A glutamine offers its backbone for hydrogen bonding amid a largely nonpolar patch: this is our site on the ribonuclease VapC from Pseudomonadota. Our binder is a nanobody. Every structure and binding outcome here is computed, and none is measured.

Here is the target: MTIFFDTNVLVYAQGPGIKGDKARQALTDGGVISVQVVNEFANVLRRKFRLEWNIVAAAVADVRELFDSIRPVDIETHEAAIALAEAHGFSFYDSLIVASALQAGCETLLTEDLQAGRRIDSLVVVNPFAADR

And here is the starting nanobody: EVQLQASGGGFVQPGGSLRLSCAASGSTDSILHIGWFRQAPGKEREFVSAIRLSGGGTSYYADSVKGRFTISRDNSKNTVYLQMNSLRAEDTATYYCAPGFLFEGDDDDDYWGQGTQVTVSS

The predicted pose of the binder on its target:
Amino acid sequence: MTIFFDTNVLVYAQGPGIKGDKARQALTDGGVISVQVVNEFANVLRRKFRLEWNIVAAAVADVRELFDSIRPVDIETHEAAIALAEAHGFSFYDSLIVASALQAGCETLLTEDLQAGRRIDSLVVVNPFAADR
Amino acid sequence: EVQLQASGGGFVQPGGSLRLSCAASGSTDSILHIGWFRQAPGKEREFVSAIRLSGGGTSYYADSVKGRFTISRDNSKNTVYLQMNSLRAEDTATYYCAPGFLFEGDDDDDYWGQGTQVTVSS
Repeated sequence: MTIFFDTNVLVYAQGPGIKGDKARQALTDGGVISVQVVNEFANVLRRKFRLEWNIVAAAVADVRELFDSIRPVDIETHEAAIALAEAHGFSFYDSLIVASALQAGCETLLTEDLQAGRRIDSLVVVNPFAADR
Repeated sequence: EVQLQASGGGFVQPGGSLRLSCAASGSTDSILHIGWFRQAPGKEREFVSAIRLSGGGTSYYADSVKGRFTISRDNSKNTVYLQMNSLRAEDTATYYCAPGFLFEGDDDDDYWGQGTQVTVSS
């Protein structure tokens, strides 16, 4: 089973609390991300958390070490994202994440965003932070 | 689940020193860094320093504390230390330790605990 991680999972893994613990555990099992995810991660740390660039670089380096490879985002991914946004009403950046996950052949997209349980072709959206029901 | 407890705060004159301790209970296997954070009254919590738990133990510092604070880890005690030298009034705050680099998490403040108070005054 191959898991694609959205940006918010990486962000939670850098913080305390139950969501931090869940994110770190999910990342230990391995999976896939794209350069888009890494770019968004750096931006969140810089803009939302006001971390200095040397700290942002350290956090990005840790993310890069967790994954053997990080998928590029090319024109084919961009075109697939446009089609997904049209077909499903996703935001464009969410569509880039979904497109990358599909192109990687992932079965699961882990994210706090998007509606949990949603299926796009062979990809299922799972919220790893949802409270127990 | 890991629990982190900060201690070692106190009252000190400007120019003085203190050493804070962050003791971990439970497994740290999934934690890449332990960080120190501080919050002065009426201000947001801010990042102070962090240390990588694996490899060579790379250390990181906010610009405001570089050259004055040193973070370290005792290999045998599951404890991270923050040595604070040349203390200034502006360093007065409650200090906390937590996994990672983020000074904000979800809205559940219980995971931050009580922290340890550092007061720098003449």

We number each chain sequentially, without an antibody scheme. That glutamine is the target's Q14, and it pairs backbone to backbone with F101 and L102 in the binder's CDR3. The binder's H33 and R52 engage the target's acidic D62. Each round makes swaps in the reference, our best binder so far.

## Round 1: Positions 31, 100 and 101

If we introduce I31->L/G100->L/F101->G, what we see is far looser predicted binding. In the reference, I31 grazes target R24, G100 grazes Q14, and F101 rests on target I55 and A59. The variant has no reliable pose. Losing the ring or crowding the glycine's position could each be responsible.

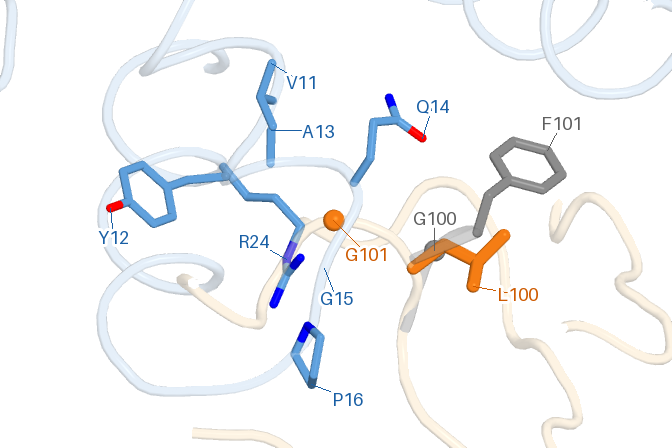
F101->G/G100->L laid onto the earlier pose, with old side chains gray, new ones orange, and target residues including Q14, P16 and R24 blue. Each close-up shows one of several predicted models, with close polar atoms joined by dashes; only those that persist from model to model count as bonds in the text.

## Round 2: Positions 52 and 100

From what the model says, R52->T/G100->D likely diminishes binding greatly. Again, no dependable pose emerges. We remove the CDR2 arginine that forms salt bridges with target D62 and E65, and put a charge beside target Q14. Either could be costly.

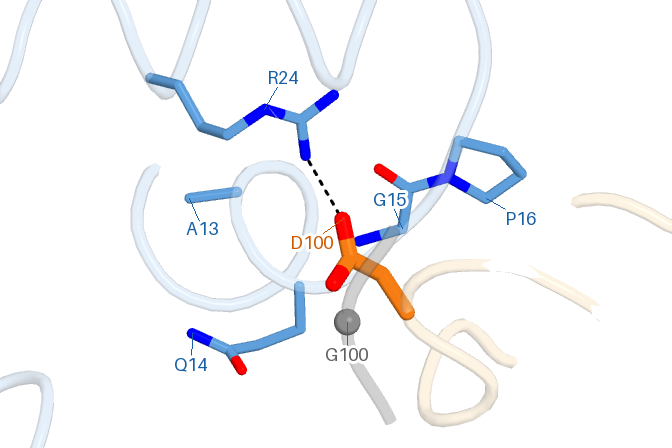
G100->D near target Q14, P16 and R24.

## Round 3: Positions 99 and 101

With P99->V/F101->Y, predicted binding weakens sharply, leaving no trustworthy pose. P99 lies against target P16 and R24 and may brace CDR3, while tyrosine brings a hydroxyl to a ring in nonpolar surroundings. We cannot separate these effects, and the starting design remains our reference.

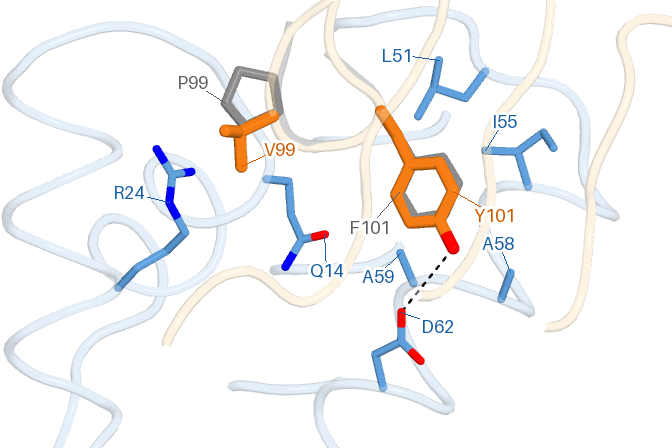
F101->Y/P99->V with target Q14, R24, I55 and A59.

## Round 4: Positions 32 and 102

If we introduce L32->M/L102->I, the prediction is tighter binding. In CDR1, the longer methionine keeps target D62 and reaches L66. I102 loses target V11 but retains G15, F49 and the Q14 backbone bond. Elsewhere, binder E104 gains a salt bridge to target K48, and F101 picks up target A58. The benefit may be shared, and both swaps carry forward.

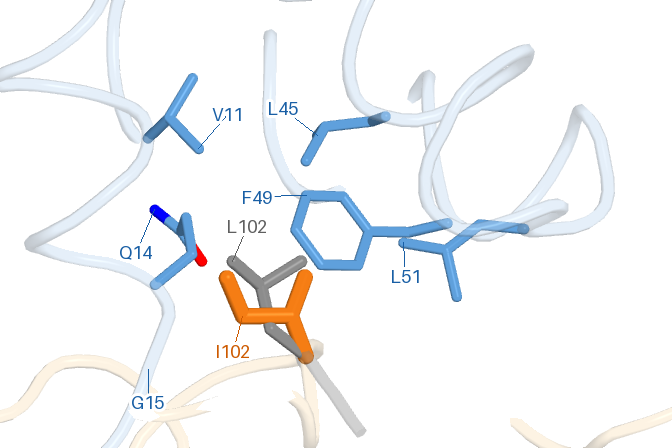
L102->I among target V11, Q14, G15 and F49.

## Round 5: Positions 31, 106 and 111

According to the model, I31->A/D106->G/Y111->A likely has little effect on binding. A31 still grazes target R24, and A111 touches target P16 as the tyrosine does. G106 gives up target I18 and K19 and only brushes Y12. Trimming these side chains together seems tolerable, but we keep the reference.

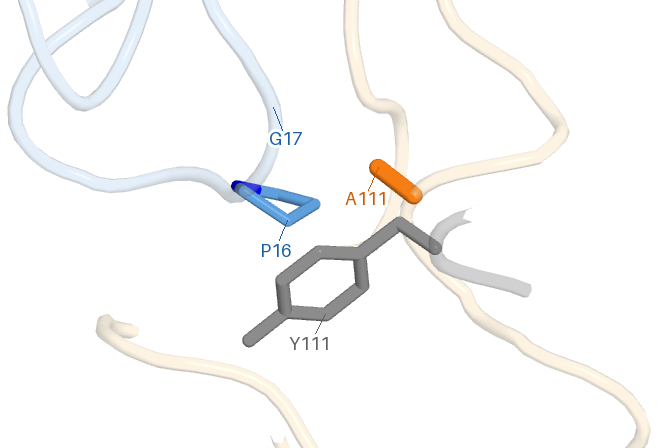
Y111->A beside target P16 and G17.

## Round 6: Positions 30, 33 and 99

With S30->Y/H33->M/P99->Q, modelled binding weakens. M33 loses the histidine's hydrogen bond to target D62, Q99 keeps target R24 but loses P16, and Y30 finds no lasting partner. The pose shifts, separating framework F47 from target L51 and I55. New contacts from binder R52 and F101 apparently do not compensate.

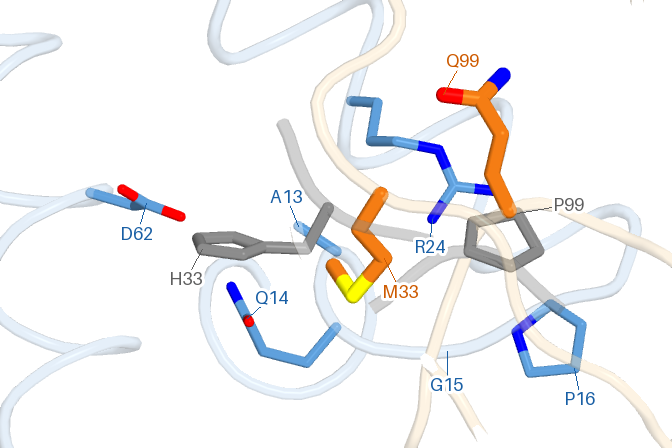
P99->Q/H33->M with target Q14, P16, R24 and D62.

## Round 7: Positions 30 and 111

If we introduce S30->N/Y111->W, we see tighter computed binding. N30 settles against target R24, which serine only skims. In CDR3, W111 covers target G17 as well as P16, plausibly because a broad ring suits the exposed surface of a proline and glycine loop. Both swaps join the reference.

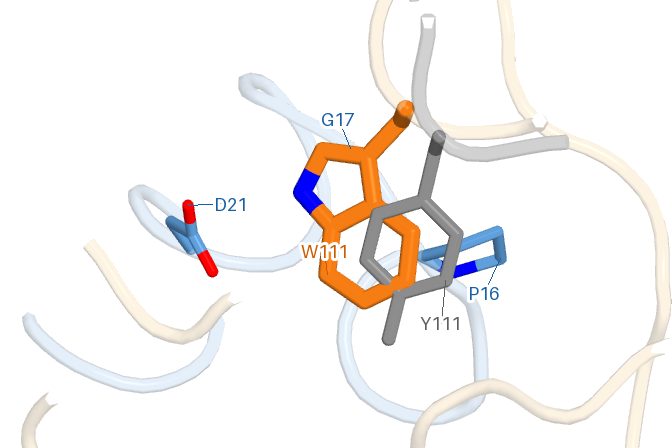
Y111->W beside target P16, G17 and D21.

## Round 8: Positions 31, 100 and 101

The model says I31->F/G100->S/F101->I likely diminishes binding. F31 makes only glancing contact, and S100 gains target G15 and P16. I101 preserves the Q14 backbone bond but loses target I55, A58 and A59, suggesting that it cannot span the distance the ring does. Binder P99 and W112 also lose target R24 and P16, respectively.

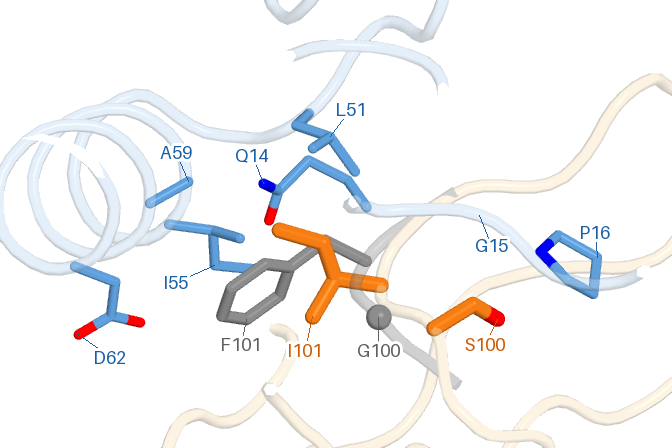
F101->I/G100->S with target Q14, P16, I55 and A59.

## Round 9: Positions 102, 106 and 108

With I102->F/D106->E/D108->A, predicted binding weakens greatly. F102 reaches target L45 and L51, but its backbone bond to Q14 disappears, perhaps because the bulky ring displaces the loop. E106 loses the aspartate's salt bridge to target K19 despite keeping its charge. Position 108 still just skims target P16.

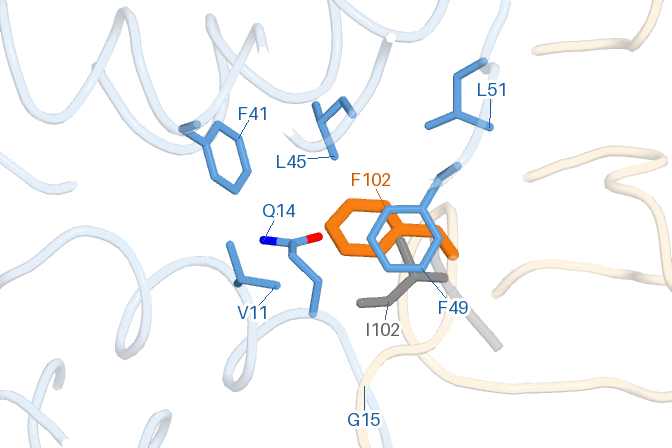
I102->F among target V11, Q14, L45, F49 and L51.

## Round 10: Positions 55 and 103

If we introduce G55->R/F103->Y, we get looser modelled binding. Position 55 in CDR2 has no stable partner before or after, while Y103 gains a contact with target F49. The contacts do not explain this result.

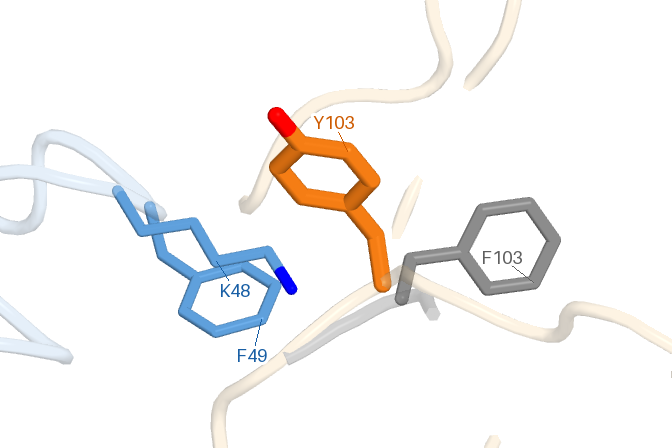
F103->Y near target K48 and F49.

## Round 11: Positions 31 and 108

From what the model says, I31->H/D108->Q likely diminishes binding. H31 turns a light touch on target R24 into a hydrogen bond, and Q108 loses only a faint contact with target P16. The cause is unclear, but notice that an added hydrogen bond need not improve a design.

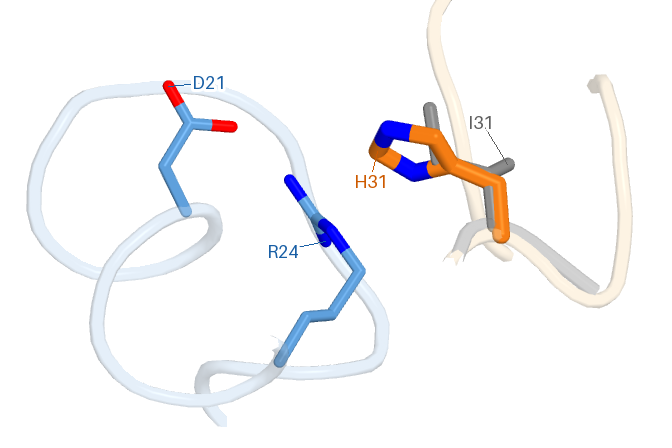
I31->H beside target D21 and R24.

## Round 12: Positions 30, 99 and 106

With N30->Q/P99->L/D106->R, computed binding weakens sharply. Q30 moves from target R24 to T28, L99 loses target P16, and R106 forfeits the salt bridge to target K19. Binder M32, F47 and E104 lose contacts too, so the disturbance appears to spread across the interface.

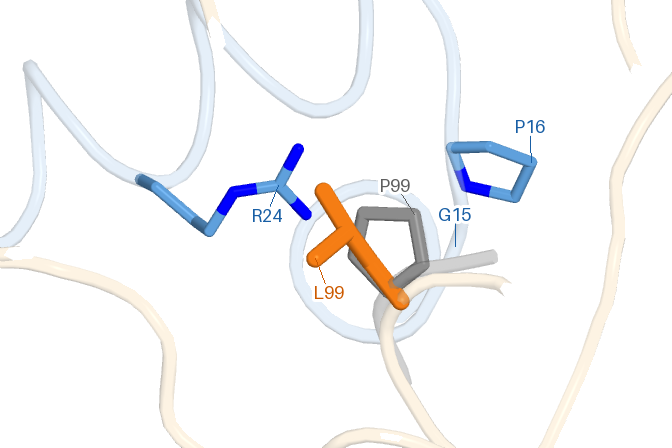
P99->L near target G15, P16 and R24.

## Round 13: Positions 32, 101 and 106

If we introduce M32->V/F101->M/D106->R, the prediction is looser binding. The shorter V32 keeps target D62 but loses E65. M101 holds the Q14 backbone bond yet, like isoleucine, lets go of target I55, A58 and A59. R106 puts a positive charge near target K19, probably turning attraction into repulsion.

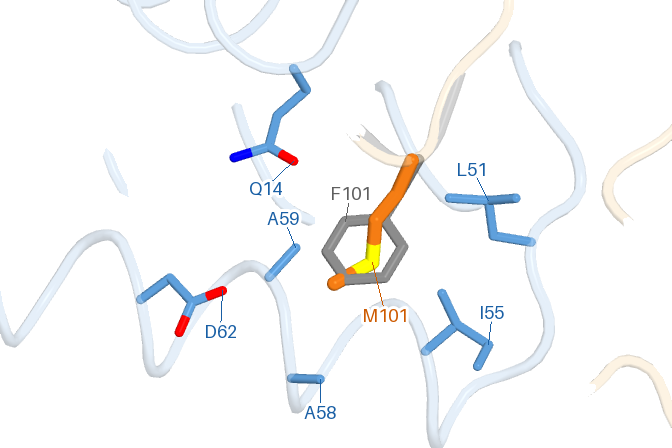
F101->M with target Q14, I55, A58 and A59.

## Round 14: Positions 33, 57 and 58

By the model's account, H33->F/G57->D/T58->I likely enhances binding. F33 gives up the hydrogen bond to target D62 and only brushes A59 and D62. In CDR2, D57 has no steady partner, while I58 gains a nonpolar contact with target A58.

The pose also shifts. Binder M32 reaches target V63 and framework F37 meets target P16, while F47 leaves target L51 and I55, and R52 loses its bridge to E65. The gain may come from this reseating as a whole, and all three swaps carry forward.

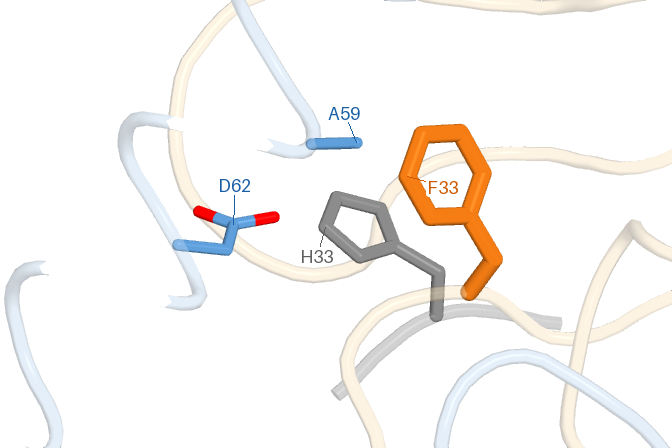
H33->F beside target A59 and D62.

## Round 15: Positions 34, 56 and 105

With I34->M/G56->D/G105->P, predicted binding holds about steady. None of these positions, one in each CDR, consistently touches the target before or after. Binder S54 loses a hydrogen bond to target D62, and I58 loses target A58, at little apparent cost. The reference stays.

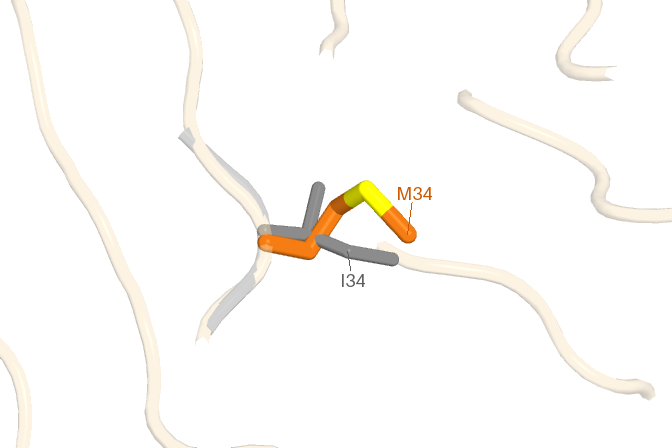
I34->M, with no target residue close enough to draw.

## What this target wants

Our best design comes from round 14 and is predicted to bind far better than the start. It carries S30->N/L32->M/H33->F/G57->D/T58->I/L102->I/Y111->W.

Here is its sequence: EVQLQASGGGFVQPGGSLRLSCAASGSTDNIMFIGWFRQAPGKEREFVSAIRLSGGDISYYADSVKGRFTISRDNSKNTVYLQMNSLRAEDTATYYCAPGFIFEGDDDDDWWGQGTQVTVSS

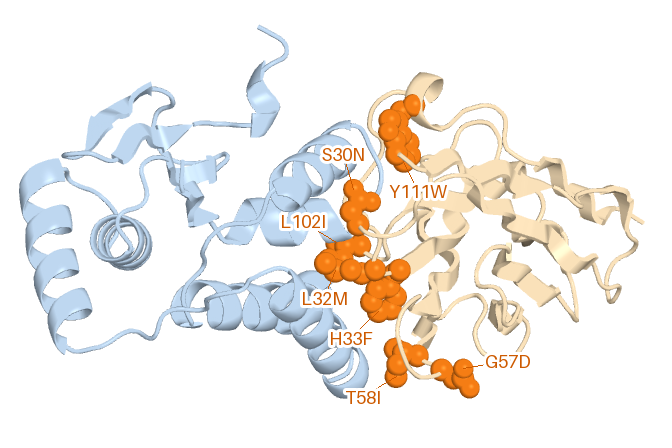
The final complex, with the target pale blue, the binder pale orange, and side chains that differ from the start as orange spheres.

The predictions favor a CDR3 whose backbone pairs with target Q14 at both 101 and 102. Phenylalanine at 101 reaches the nonpolar surface around target I55 and A59, and an aliphatic residue such as isoleucine at 102 fits against L45 and F49. Nearby, binder E104 pairs with target K48.

Around that core, they favor methionine at 32 reaching target V63 and L66, arginine at 52 opposite D62, and a nonpolar residue at 58. Binder N30 meets target R24, and W111 covers the target's P16 loop, although an earlier variant tolerates alanine there.

They disfavor designs that replace P99, G100 or F101, put a bulky ring at 102, or bring a positive charge to 106 near target K19. Because every swap comes with others, these preferences remain inferences about combinations.